User: The target is the DNA polymerase III beta subunit from Enterobacteriaceae: MITVKRAEYLSALTCAGVKDVRYYINGIFFDSEGFIVATDGHRLFCGKATTEGESVIINVKAKPPAKFDHVIINTERHSATFIDDKAQEVLTSPIEIIDGRFPDWRRVSHFKPGKVEAIGIHMPYLADAAKCSKYFDKKANGVLEMQDSASATRFRLGQDAYMLIMPVRM

The starting binder is this nanobody: QVQLVESGGGLVQAGGSLRLSCAASGSSISTYGMGWYRQAPGKERELVAAINRTGSNTYYADSVKGRFTISRDNAKNTVYLQMNSLKPEDTAVYYCAAYNPLNFDDYWGQGTQVTVSS

Modelled complex:
């Protein structure tokens, strides 16, 4: 059983690959140590989830409902159930378990603050970070942390989640 | 395309030290993140340590943190793994990898055996 809050789930969907030839990034990765991760090779979302058993890559077939509190994923029954803030089922979707090896996301997620004069960013990715920040906090004030001109920037989301955005060449 | 050759493996007593080297050719490693992986018999390959393009940021697996140090010398086109306080559990084939962050187009060396005797 996997449980993930709305904010983390929607943020992971924003960052997941879409019809990429690297089929294993076209889903959401649930790490055995309690993380939800998604990437398209240019940005990455990482947040917390309640996980059980082995790490798994999941594609939920249905679009998320407009309103829900959390998602419960049952890998044995191959289903995802969206639950509202009154503990009522809103929608149940089939899932696909993607048979592949998710990227070693930890090798790029470690962060060391540094000085940088300028960094190039693809602006639609900042727009997505702003969208995702609203899932965590209505104010949507953001903290963008930098390392150097060749390393990912980190946009903090809530207390424990973040989005990494790879720089573009200037 | 970059080619990677590991060296410096061997047999060492528990508590000892080894320094692994990964010499690159064909391309400069200055455009890649570099990593060390290991694979023990019957186990999956695991990430041990990683270092970004400039050397400003490093990662270590919890099992080696405080004992292993990754470093790079872009002028010599070489990356290193200093392994101290070695344990029998560190016994594995160690692989060097060059990667573009988030692009997942890794290049691998052939590996070097490290054996830690008790």

Where do they meet?

Model: The structures and binding effects described here all come from computation, and none is measured. Residues are numbered sequentially along each chain, without an antibody numbering scheme.

The binder's CDR3 lies over a partly hydrophobic patch formed by target residues T39, G41 to L44, V108 and M166. CDR2 meets the target loops around H110 and D148, and the framework reaches the target's R101 and D104. Target R107 is surrounded by the binder's Y37, L47, A50, Y99 and D106.

User: The first round mutates the binder with Y59L and Y99N. In CDR2, Y59 rests against target R106 and H110, while Y99 in CDR3 lies against R107. What happens?

Model: The modelled interaction gets weaker, and the starting design remains the parent, the best design so far. No reliable bound arrangement emerges, so there are no new contacts to read. Losing flat rings that can lie along arginines may be costly, but the two mutations cannot be separated here.

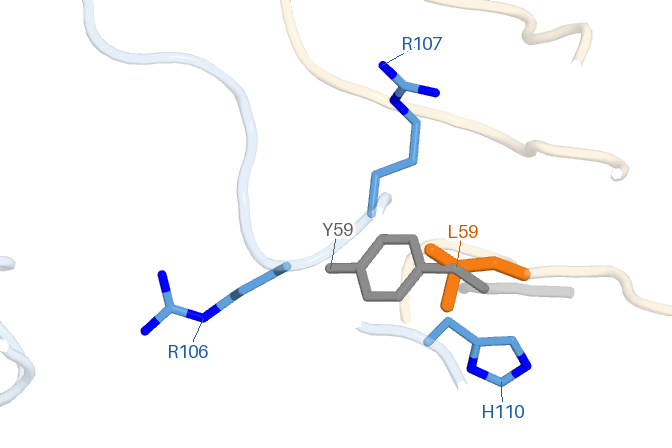
Y59L is shown with target R106, R107 and H110, with the old side chain in gray, the new one in orange and target residues in blue. Throughout, dashed lines are the polar contacts of just the one model drawn; the description keeps to bonds found in a majority of the models.

User: What about N103D in CDR3? The backbone of N103 hydrogen-bonds to target R22.

Model: Predicted binding is about the same, so the parent stays. D103 only grazes R22. An acid near an arginine looks attractive, but no salt bridge appears.

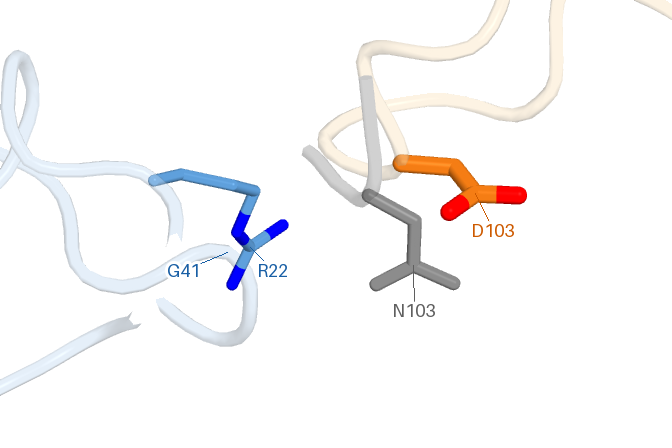
N103D is shown with target R22 and G41.

User: Next are N57L and Y59E, both in CDR2. N57 hydrogen-bonds to target Q147 and the H110 backbone and lies along H110, F111 and K112. Y59 contacts R106 and H110.

Model: This pair weakens the modelled interaction and is dropped. The binder's placement becomes uncertain. Leucine cannot make side-chain hydrogen bonds and glutamate lacks a ring, so either could be responsible.

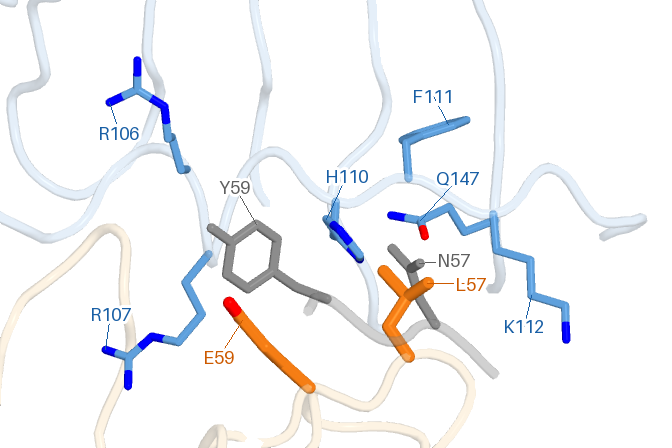
N57L and Y59E are shown with target R106, R107, H110, F111, K112 and Q147.

User: And T31S with N103S? T31 in CDR1 has no lasting contact with the target, and N103 has its backbone bond to target R22.

Model: Little changes in the modelled interaction, and neither mutation is kept. S31 stays off the target, S103 retains the bond to R22, and the backbone of binder T58 gains a hydrogen bond to target H110. Position 103 seems tolerant, perhaps because it works through its backbone.

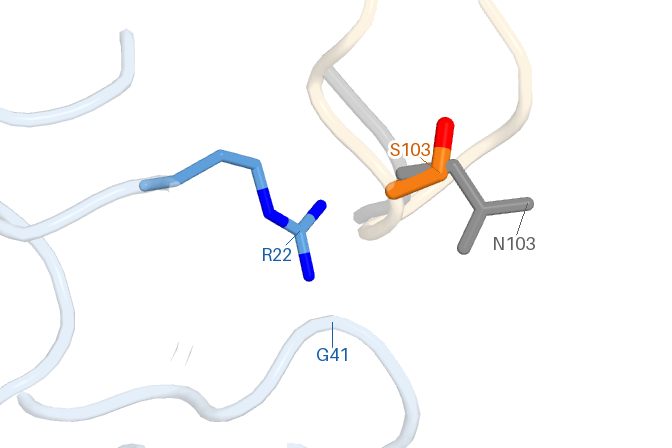
N103S is shown with target R22 and G41.

User: How does P101F fare? This CDR3 proline touches target M166.

Model: The modelled interaction gets much stronger, and this becomes the parent. F101 settles among target G41, H42, R43, L44, V108, L164 and M166, and its backbone hydrogen-bonds to R107. Binder L102 shifts from M166 toward target T39 and W105, while binder F104 leaves T39. The ring probably fills a hydrophobic pocket that proline only skirts, and phenylalanine also has the backbone NH that proline lacks.

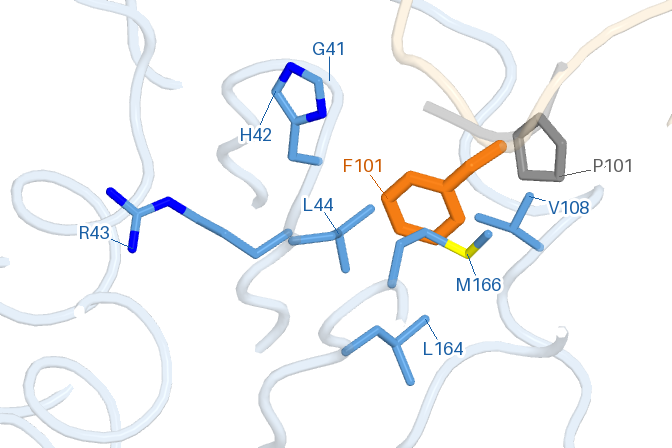
P101F is shown with target G41, H42, R43, L44, V108, L164 and M166.

User: Y99F removes the hydroxyl from the ring that lies against target R107. Does that matter?

Model: Hardly at all for predicted binding, so the parent keeps Y99. F99 lies against R107 too, suggesting that the ring matters more than the hydroxyl. Binder N52 and N57 gain hydrogen bonds to target Q147, and N57 to the K112 backbone, without a net benefit.

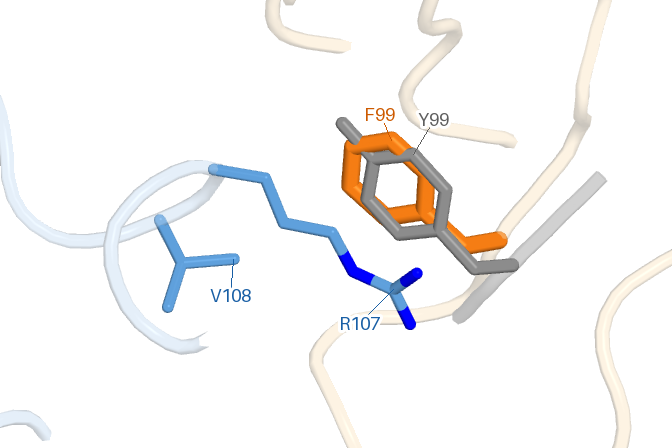
Y99F is shown with target R107 and V108.

User: Now N52Q in CDR2. N52 bonds to target S151 in the starting design, but has no consistent partner in the current parent.

Model: The mutation strengthens the modelled interaction and is carried forward. Q52 only brushes target R107, V108 and H110. Its extra reach may help, but such light contacts do not really explain the gain.

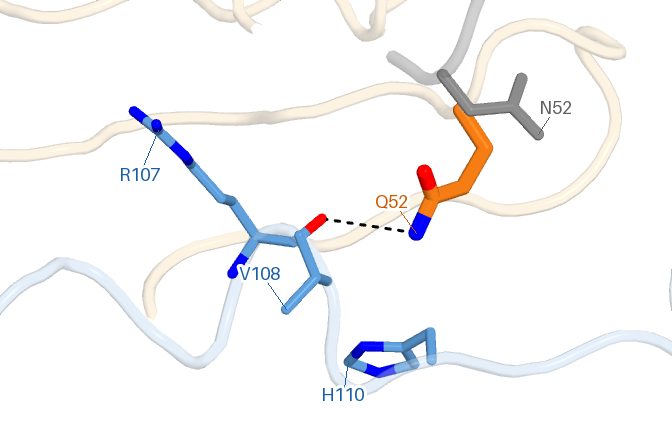
N52Q is shown with target R107, V108 and H110.

User: What if Q52H comes with F101T? Q52 has those light contacts, and F101 occupies the pocket, where it also reaches target A152.

Model: The modelled interaction is far weaker, and both are discarded. H52 hydrogen-bonds to target S151, but T101 reaches only V108 and M166 and loses the backbone bond to R107. Binder L102 moves toward target H42, R43 and M166, giving up T39, P103 and W105. Threonine's poor filling of the pocket is the likely cause, although H52 may contribute.

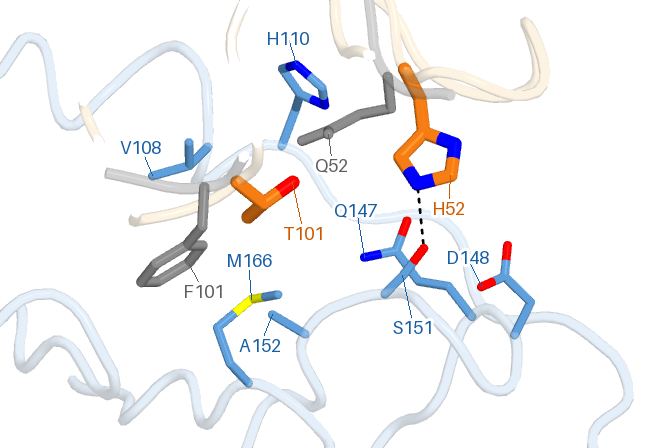
F101T and Q52H are shown with target V108, H110, Q147, D148, S151, A152 and M166.

User: The next round pairs Y99N with F104I in CDR3. Y99 lies against target R107 and now bonds to its backbone. F104 rests on target R22, Y24 and I25.

Model: Predicted binding falls sharply, so the parent is unchanged. The complex has no trustworthy geometry to inspect. Both mutations remove an aromatic ring, and this round cannot tell which loss matters.

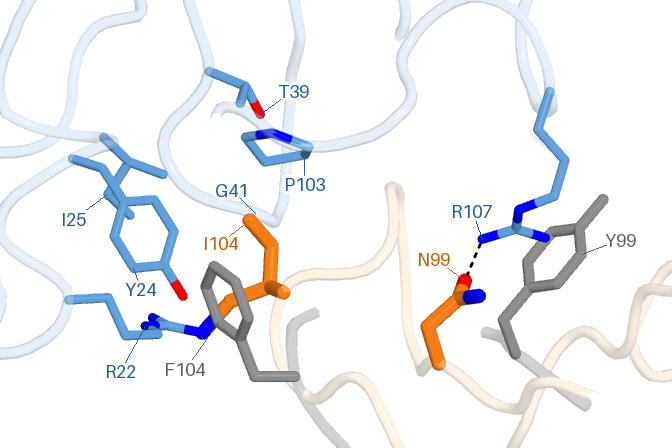
F104I and Y99N are shown with target R22, Y24, I25, T39, G41, P103 and R107.

User: What does N57S do? N57 bonds to the backbone of target H110 and runs alongside H110, F111 and K112.

Model: It makes the modelled interaction stronger, and S57 joins the parent. The serine hydrogen-bonds to H110 and stays against H110 and F111. Binder Q52 gains hydrogen bonds to target D148 and S151, while binder L47 loses touch with target D104. A smaller polar residue may let CDR2 seat more comfortably between the target loops.

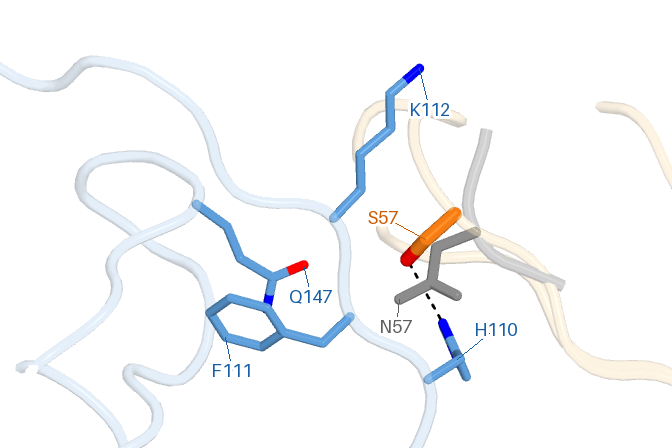
N57S is shown with target H110, F111, K112 and Q147.

User: And Y59F, where the tyrosine sits against target R106 and H110?

Model: The modelled interaction holds about level, and Y59 stays. F59 keeps the same partners, so the hydroxyl appears dispensable.

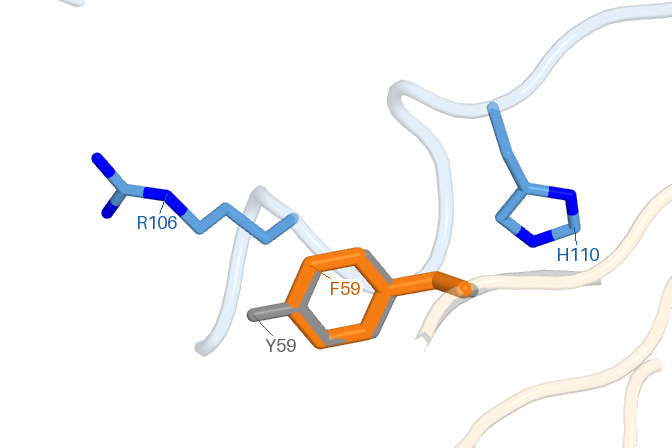
Y59F is shown with target R106 and H110.

User: How about Y59V, at the same spot against target R106 and H110?

Model: Here the modelled interaction weakens, and the mutation is not kept. V59 touches target R107 and H110 but no longer R106, and binder S57 loses contact with target F111. Since phenylalanine is tolerated, a broad ring is probably needed to span R106 and H110. That also fits the earlier pairs containing leucine or glutamate here.

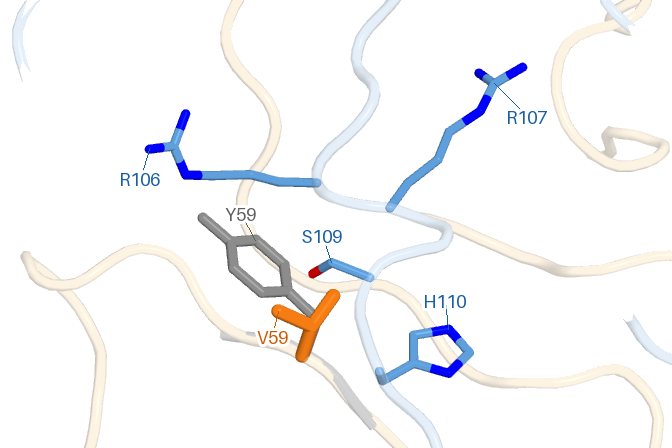
Y59V is shown with target R106, R107, S109 and H110.

User: Q52N and F101P restore two starting residues. Q52 now bonds to target Q147, D148 and S151, and F101 sits in the pocket. What follows?

Model: The modelled interaction becomes much weaker, so the parent retains Q52 and F101. N52 merely skims target H110 and Q147, and P101 reaches only V108 and M166. Binder L102 trades target T39 and P103 for G41 and R43, and binder S57 trades its packing against H110 for a bond to the F111 backbone. The loss is consistent with undoing two mutations that each helped alone.

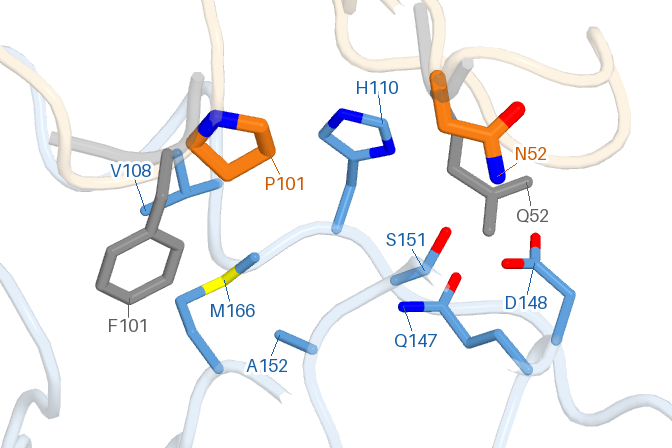
F101P and Q52N are shown with target V108, H110, Q147, D148, S151, A152 and M166.

User: What about T31S with N100R? T31 is still off the target, and N100 in CDR3 just grazes target M166.

Model: Together they give a stronger modelled interaction, and both enter the parent. S31 makes no stable contact, and R100 lies near target R169, where the two positive charges should repel. Neither contact pattern explains the gain.

Elsewhere, binder N103 forms a backbone-to-backbone hydrogen bond with target G41, binder S57 bonds to the F111 backbone, and binder L47 regains target D104, while F101 loses A152. A small repositioning may be what helps, but neither mutation can be credited alone.

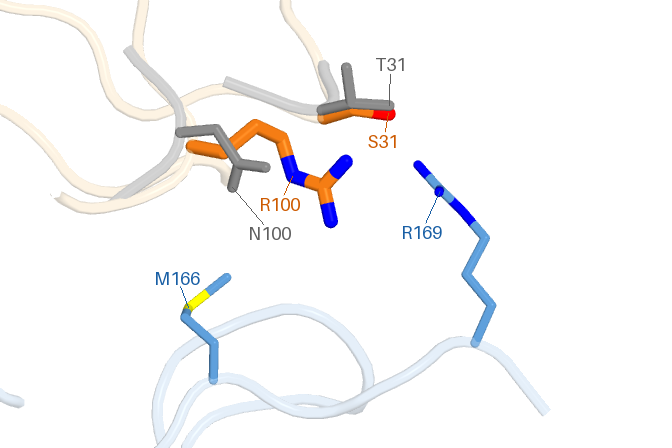
N100R and T31S are shown with target M166 and R169.

User: And F104I by itself? F104 currently contacts target R22, Y24, I25 and P103.

Model: There is no appreciable change in the modelled interaction, and F104 stays. I104 keeps only R22, and binder N103 loses its bond to target G41, so these contacts seem to contribute little. This points to Y99N as the likelier problem in the earlier pair, although the parent differs between the two rounds.

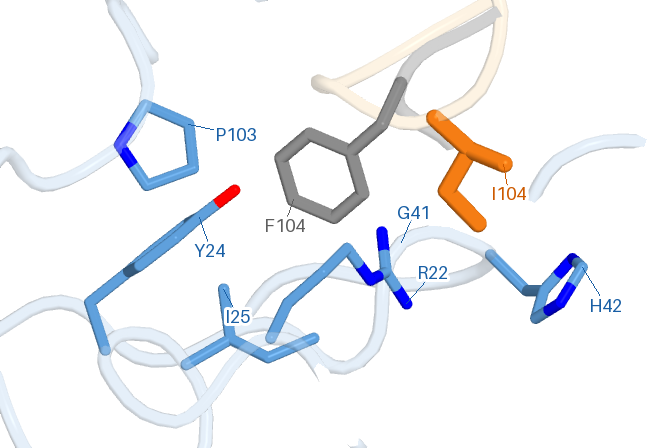
F104I is shown with target R22, Y24, I25, G41, H42 and P103.

User: Which design is best overall?

Model: The one carrying T31S, N52Q, N57S, N100R and P101F. Its interface is modelled with confidence, and its predicted binding is much stronger than the starting design's.

Its sequence is: QVQLVESGGGLVQAGGSLRLSCAASGSSISSYGMGWYRQAPGKERELVAAIQRTGSSTYYADSVKGRFTISRDNAKNTVYLQMNSLKPEDTAVYYCAAYRFLNFDDYWGQGTQVTVSS

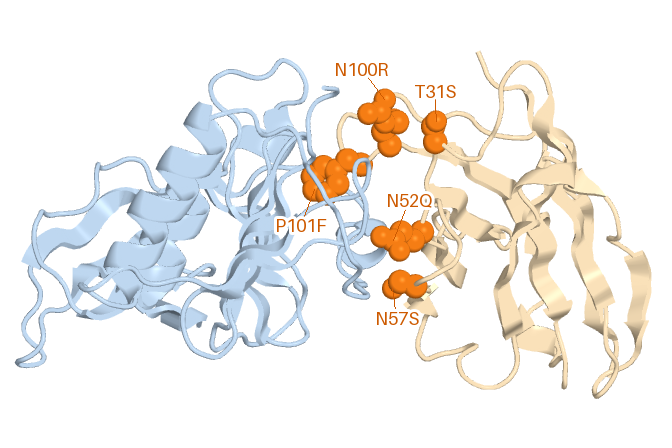
The whole final complex is shown with the target in pale blue, the binder in pale orange and the side chains that differ from the start as orange spheres.

User: So what does this target want from a binder?

Model: Above all, the predictions favor a large hydrophobic ring at binder position 101, filling the pocket lined by target L44, V108, L164 and M166, with L102 alongside. They also favor rings at binder 59, against target R106 and H110, and probably at 99, against R107. Tyrosine or phenylalanine serves at either.

In CDR2, they favor glutamine at 52, within reach of target S151, and a small polar serine at 57, beside H110. The binder's Y37 hydrogen bonds and its salt bridges from E44 to target R101 and D106 to target R107 persist, though no round tests them. S31 and R100 are supported only as a pair, while binder positions 103 and 104 tolerate the substitutions tried.

The predictions argue against proline or threonine at 101, against giving up the rings at 59 and 99, and against expecting an acid to help simply because a target arginine is nearby.